# Fitting a nanobody to the helical surface of a YCII-related protein

A surface that mixes glutamates with small or nonpolar side chains poses a chemical problem. A binder that covers a carboxylate must compensate for the water it displaces, while the neighbouring alanines and leucine offer no side-chain hydrogen bonds and must be matched by shape. The helices of this target, a YCII-related domain-containing protein from Actinomycetes, present such a surface.

Target sequence: MLLLAAKKPFDSIEVGNLKFVICVIDTESGTGNAEEMAAINEFNDELRSKSQLVMAEGIQSPSKSILIDNRAGMGLFQDGPLHQLVEYVSGFWIVEIQSLQEAREIAAQASLACNRRVELRPLF

Starting nanobody: QVQLQESGGGLVQAGGSLRLSCAVSGITVSSASVYWYRQAPGKQRELVAIILKSGNLVYADSAKGRFTISRDNTKNTVYLQMDNLKPEDTAVYYCNARAKINVYWGQGTQVTVSS

Structure prediction before any mutation:
């Protein structure tokens, strides 16, 4: 029960690093170009040089997804995305940063590098 | 105040050369990644070349083998050497600097290549 109090991320900010996911928001699939890849690689290298990069990956088209619902053993498998949406997550970074203020700056740099909108979300 | 000022454009015959300059003030040019773009009338702006903060270079296919991007830290300036110019290189050329979260644009310099 005292473990619920340990879920407060701001205590981690004052003592250690925080983790965030930076989700890339996209409306078209498979669109990366050499300019964007070069900027992304340099951004990733800068994160690595500061031990801030946990991982980064691109995500294939939602048309390649599989929706799975096995709550109560239902065993449902359906090809395609959860919803037919205009916007979707096409990639992400997981980063370890000492403050929300710095994480916002890092996310802005990510958005510039990938030439797309991003969503910065704190992790537990 | 960060400012970028392009210069070195003009009229040149096909096969000729020009060197464009992007003079940077308000930030150290080596702390930025600098991009050259161009835009011809009625066309979308397109990338020409990049010098990344790391010093790594990227060229568009249309520029490879003819254009060279470089940086002079003592003059706080980025150059685009354009050789063997063709009429299709006619455009307004813009430099763009990216430093941390900020993006800065120059006002552009006209390059006109006559046949």
């Amino acid at each position: 029960m005292l473990l619920l109090a340990a879920k407060k991320p701001f205590d981690s900010i004052e003592v250690g690093n925080l983790k965030f996911v930076i989700c890339v928001i996209d409306t078209e699939s498979g669109t990366g170009n050499a300019e964007e890849m070069a900027a992304i690689n340099e951004f990733n290298d800068e994160l690595r040089s500061k031990s801030q990069l946990v991982m980064a990956e691109g995500i294939q088209s939602p048309s390649k997804s599989i929706l799975i619902d096995n709550r109560a053993g239902m065993g449902l498998f359906q090809d395609g995305p959860l919803h037919q949406l205009v916007e979707y997550v096409s990639g992400f970074w997981i980063v370890e940063i000492q403050s929300l203020q710095e994480a916002r700056e890092i996310a802005a740099q990510a958005s510039l590098a990938c030439n797309r909108r991003v969503e910065l979300r704190p992790l537990f | 105040q960060v400012q970028l000022q392009e210069s070195g454009g003009g009229l040149v015959q096909a096969g000729g050369s020009l060197r464009l300059s992007c003079a940077v003030s308000g930030i150290t040019v080596s702390s930025a990644s600098v991009y050259w773009y161009r835009q011809a009338p009625g066309k979308q702006r397109e990338l020409v070349a990049i010098i990344l903060k790391s010093g790594n270079l990227v060229y568009a296919d249309s520029a490879k083998g003819r254009f060279t991007i470089s940086r002079d830290n003592t003059k706080n300036t980025v150059y685009l050497q354009m050789d063997n110019l063709k009429p299709e290189d006619t455009a307004v050329y813009y430099c763009n600097a990216r430093a941390k979260i900020n993006v800065y644009w120059g006002q552009g310099t006209q390059v006109t290549v006559s046949s």

Residues are numbered sequentially along each chain, without an antibody numbering scheme. All structures and binding effects here are computed and await experimental testing.

In the starting model, binder residues Tyr35, Tyr37, Leu47 and Ile50 surround target Glu35. The binder's Ser33, Leu52, Lys53 and Ser54 meet target Glu42, and Lys53 also pairs with target Glu46. The third binding loop, CDR3, lies against target Glu105, Ala108 and Leu112. Each round modifies the best design so far, called the reference, beginning with this one.

1. Changing arginine 98 to alanine in CDR3 is predicted to hurt binding severely. Arg98 rests against target Leu112, whereas the variant has no reliable bound structure. Arginine has a long hydrocarbon stem as well as a charge, and a methyl group probably replaces neither. Arg98 stays.

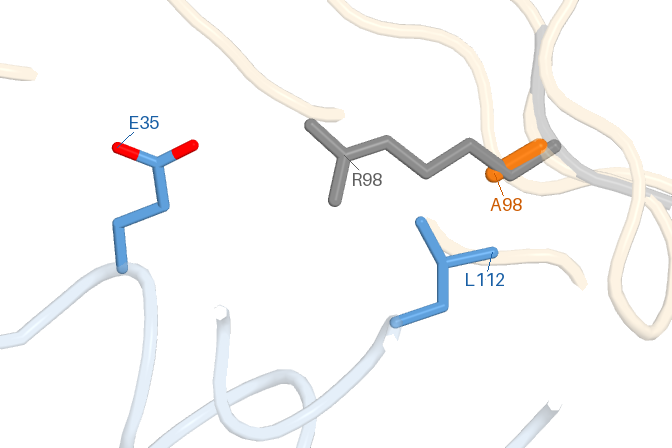
Arginine 98 to alanine is overlaid on the earlier pose near target Glu35 and Leu112, with the old side chain gray, the new one orange and target residues blue. Each close-up shows one of several predicted models, with close polar atoms joined by dashes; the text counts only contacts that most of the models share.

2. With leucine 52 to valine in CDR2 and isoleucine 101 to leucine in CDR3, modelled binding appears greatly diminished. The original residues touch target Glu42 and Ala108, respectively, and the new contacts are uncertain. Both changes preserve nonpolar character, which suggests that reach or branching matters, though at which position is unclear. The pair is discarded.

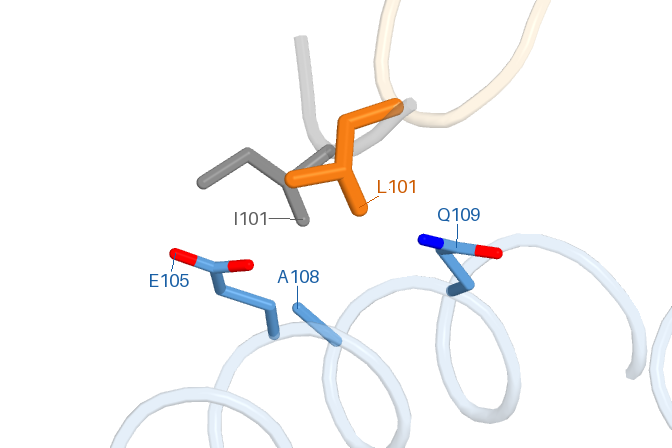
Isoleucine 101 to leucine is shown with target Glu105, Ala108 and Gln109.

3. With tyrosine 35 to arginine in CDR1 and isoleucine 50 to glutamate in CDR2 installed, the nanobody is expected to be a far inferior binder. Both original side chains lie against target Glu35, and the variant cannot be placed with confidence. Arginine could pair with that carboxylate, but a new acid nearby may repel it or compete for the arginine. Neither change is kept.

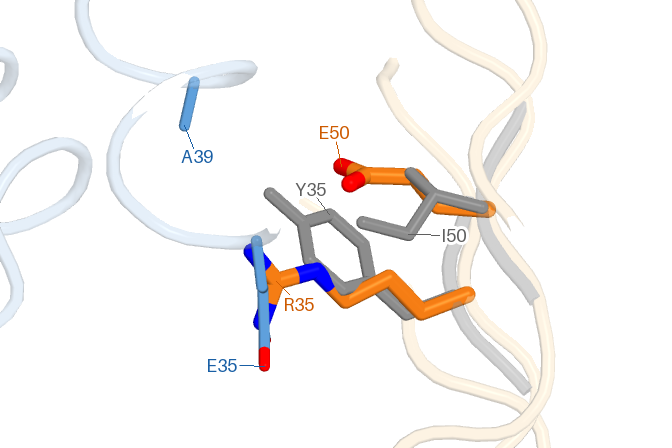
Tyrosine 35 to arginine and isoleucine 50 to glutamate are overlaid on the earlier pose beside target Glu35 and Ala39.

4. The variant combining leucine 52 to lysine with lysine 100 to phenylalanine shows a large loss of predicted affinity. In the reference, Leu52 leans on target Glu42, and Lys100 of CDR3 forms a salt bridge with target Glu105. Phenylalanine cannot make that bridge, but without a dependable model of the complex, either change could be responsible. The reference stands.

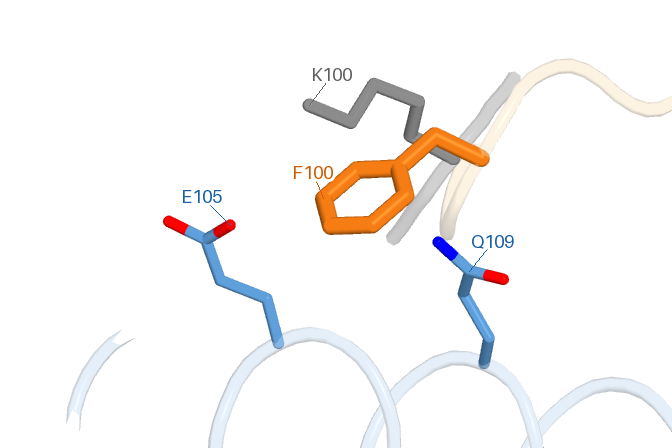
Lysine 100 to phenylalanine is shown with target Glu105 and Gln109.

5. Relative to the reference, arginine 98 to valine greatly weakens the computed association. Valine might seem a natural partner for target Leu112, which Arg98 touches, yet no convincing binding mode emerges. Taken with the alanine result, this suggests that the position needs length, positive charge or both. Arginine is retained.

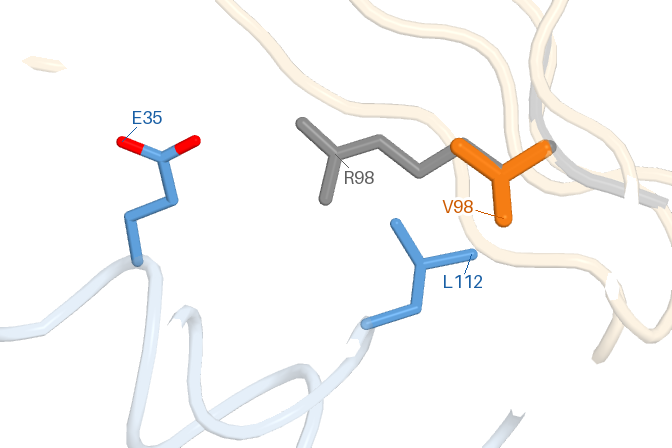
Arginine 98 to valine is overlaid on the earlier pose near target Glu35 and Leu112.

6. Changing isoleucine 50 to valine and valine 58 to isoleucine, both in CDR2, is predicted to hurt binding badly. Ile50 sits against target Glu35, while Val58 only grazes target Ala38. One side chain loses a carbon and the other gains one, possibly disturbing a close fit, but the variant's placement is too uncertain to explain so large an effect. Both are dropped.

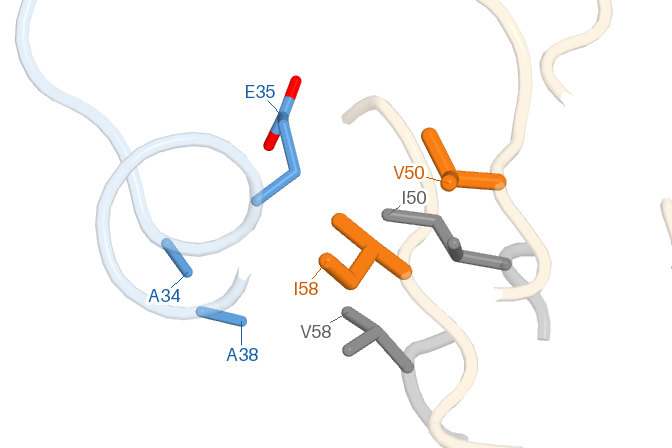
Valine 58 to isoleucine and isoleucine 50 to valine are shown with target Ala34, Glu35 and Ala38.

7. In the presence of isoleucine 101 to glutamine, modelled binding appears enhanced. Gln101 preserves isoleucine's contact with target Ala108 and extends to target Gln109. A longer side chain with a polar tip plausibly suits this boundary between nonpolar and polar surface. The variant becomes the reference.

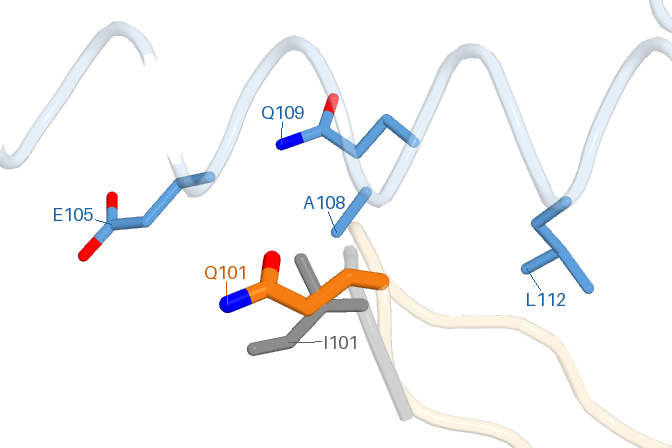
Isoleucine 101 to glutamine is shown with target Glu105, Ala108, Gln109 and Leu112.

8. With tyrosine 35 to serine and valine 103 to alanine installed, the nanobody is expected to bind far less well. Tyr35 lies against target Glu35, and Val103 of CDR3 against target Leu112. Shrinking both probably removes packing at two parts of the site, although the new contacts cannot be established. Neither change is carried forward.

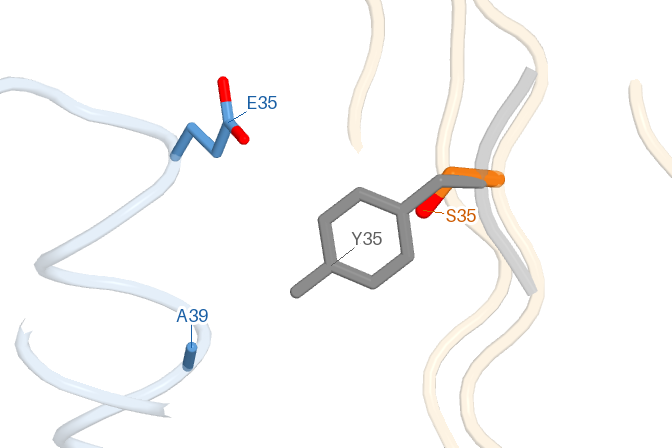
Tyrosine 35 to serine is overlaid on the earlier pose beside target Glu35 and Ala39.

9. Lysine 100 to tyrosine gives a loss of predicted affinity. In the current reference, Lys100 rests on target Gln109. Tyrosine keeps that contact, and also lies against target Glu105 and hydrogen bonds to it, so the contacts alone do not explain the loss. Giving up a positive charge near an acidic surface may outweigh these additions. Lys100 stays.

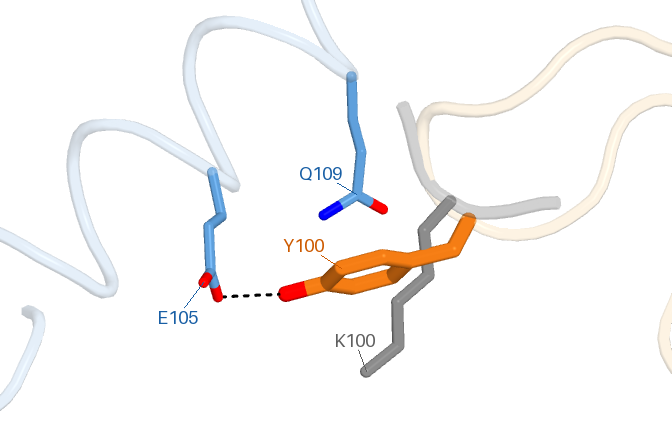
Lysine 100 to tyrosine is shown with target Glu105 and Gln109.

10. Relative to the reference, serine 33 to proline in CDR1 sharply weakens the computed association. Ser33 hydrogen bonds to target Glu42, while the variant finds no trustworthy orientation. Proline has neither a hydroxyl nor a backbone NH, and it constrains the chain, so lost bonding and a distorted loop are both plausible causes. The change is rejected.

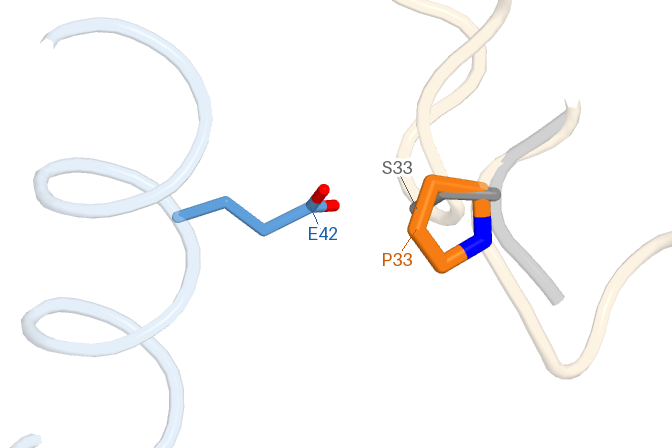
Serine 33 to proline is overlaid on the earlier pose next to target Glu42.

11. Changing serine 54 to lysine in CDR2 is predicted to be roughly neutral for binding. The backbone hydrogen bond from Ser54 to target Glu42 gives way to a glancing contact, while the binder's Lys53 gains packing against target Glu42 and Glu46. These effects may offset each other. The reference keeps Ser54.

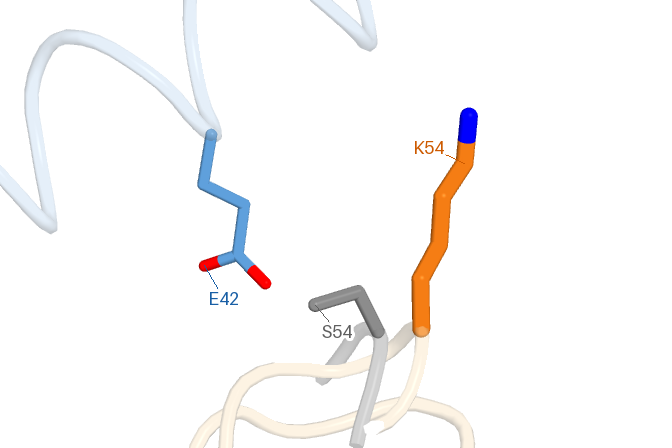
Serine 54 to lysine is shown with target Glu42.

12. With tyrosine 35 to tryptophan and lysine 100 to asparagine, modelled binding appears much diminished. The original residues meet target Glu35 and Gln109, respectively, and the variant yields no reliable complex. The larger ring may crowd the interface, and asparagine sacrifices both reach and charge, but the effects cannot be separated. Both changes are discarded.

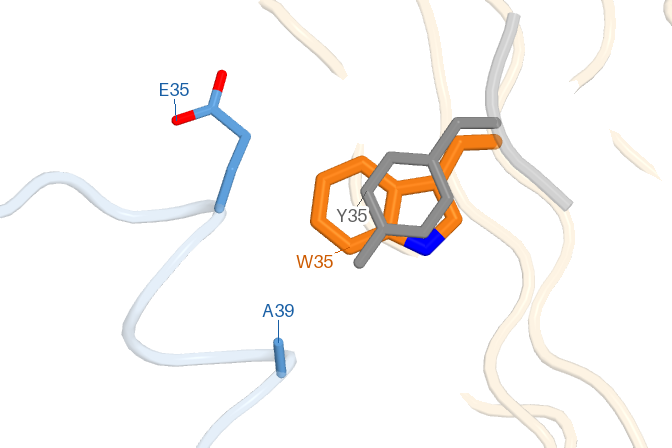
Tyrosine 35 to tryptophan is shown with target Glu35 and Ala39.

13. With leucine 52 to glutamine and glutamine 101 to methionine installed, the nanobody is expected to be a superior binder. Gln52 retains leucine's packing against target Glu42 and adds a hydrogen bond to the backbone of target Ala38. Met101 stays on target Ala108 and exchanges contact with target Gln109 for Glu105. Meanwhile, the binder's Ser54 loses its backbone bond to target Glu42. The new hydrogen bond, methionine's flexible fit or both may account for the net gain. Both changes enter the reference.

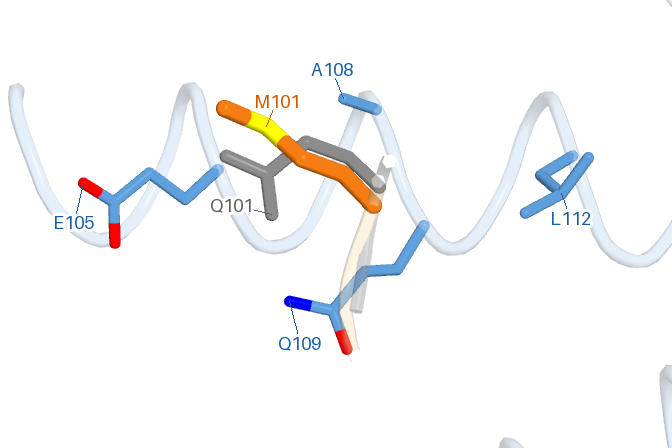
Glutamine 101 to methionine is shown with target Glu105, Ala108, Gln109 and Leu112.

14. Glutamine 52 to serine brings a large loss of predicted affinity. Gln52 spans target Glu42 and the backbone of target Ala38, whereas the serine variant cannot be positioned reliably. Serine can also hydrogen bond, but it is probably too short to serve both partners. Gln52 is retained.

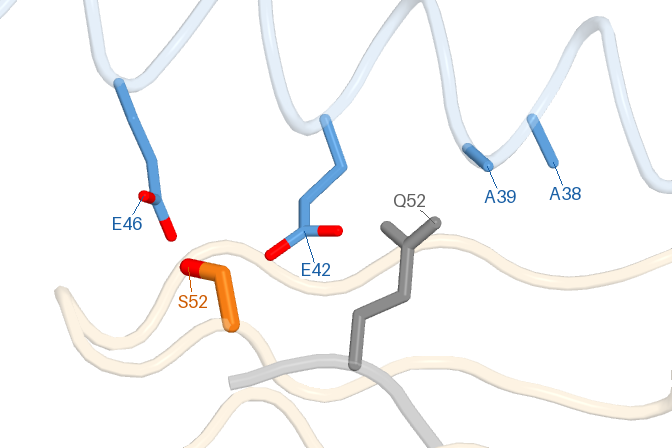
Glutamine 52 to serine is shown with target Ala38, Ala39, Glu42 and Glu46.

15. Relative to the reference, tyrosine 35 to arginine, now made alone, weakens the computed association. Packing against target Glu35 is replaced by a salt bridge, and the binder's Arg98 gains a hydrogen bond to the backbone of target Leu112. These attractive contacts do not explain the result. Perhaps the ion pair fails to repay the cost of shedding water and losing the ring's fit. Tyr35 stays.

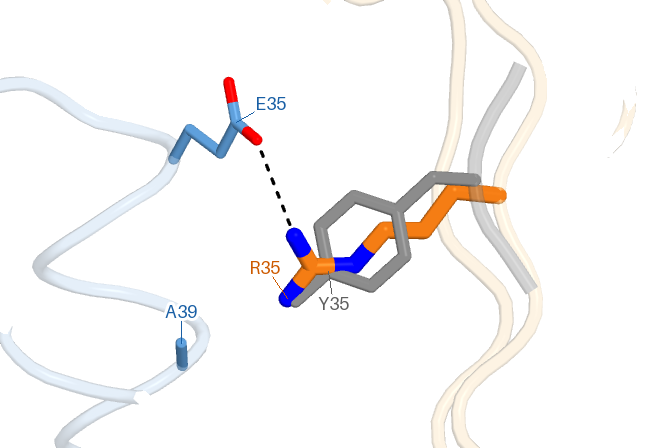
Tyrosine 35 to arginine is shown with target Glu35 and Ala39.

16. Changing serine 54 to lysine in CDR2 and asparagine 102 to tryptophan in CDR3 is predicted to help binding. Ser54 only brushes target Glu42 in this reference, and Asn102, like both new residues, makes no lasting contact with the target. Direct contacts therefore offer no explanation, though longer-range attraction or altered loop shape could contribute. Lys54 was roughly neutral in round 11, but in a different background, so the gain cannot be assigned to tryptophan alone. Both changes are kept.

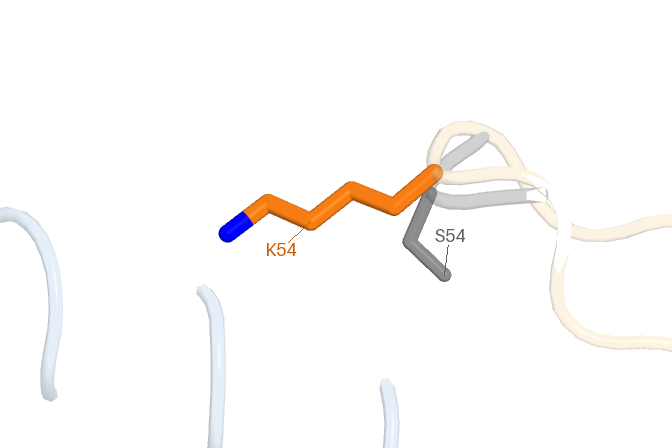
Serine 54 to lysine is shown with no target residue close enough to be drawn.

The best design overall comes from round 16 and differs from the start by Gln52, Lys54, Met101 and Trp102. Its predicted binding is far better than that of the starting nanobody, with moderate confidence in the modelled interface.

Final nanobody: QVQLQESGGGLVQAGGSLRLSCAVSGITVSSASVYWYRQAPGKQRELVAIIQKKGNLVYADSAKGRFTISRDNTKNTVYLQMDNLKPEDTAVYYCNARAKMWVYWGQGTQVTVSS

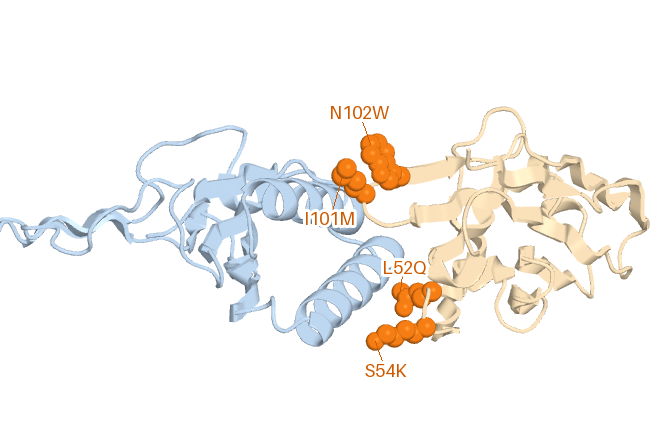
The final complex is shown with the target pale blue, the binder pale orange and the side chains that differ from the start as orange spheres.

The predictions favor a binder that meets this target's glutamates with both packing and polar bonds. Around target Glu35, the binder's Tyr35 and Leu47 supply packing, Tyr37 a hydrogen bond and Arg98, in the final model, a salt bridge. Target Glu42 takes hydrogen bonds from the binder's small Ser33 and the backbone of Lys53, whose positive side chain pairs with target Glu46. Binder position 52 suits an amide long enough to lie along target Glu42 and reach the helix backbone. Tyr37, Leu47 and Lys53 are never varied, so their roles rest on modelled contacts alone.

In CDR3, the predictions favor a long, flexible residue at 101, such as methionine or glutamine, over target Ala108, with Arg98 and the nonpolar Val103 against target Leu112. They also favor keeping lysine at 100 and adding Lys54 with Trp102, although none of these is a main contact in the final model. They argue against short side chains at binder positions 52 and 98, proline at 33, and the tested replacements for Tyr35. On this surface, an added hydrogen bond or salt bridge has to be weighed against the shape or charge given up to make it.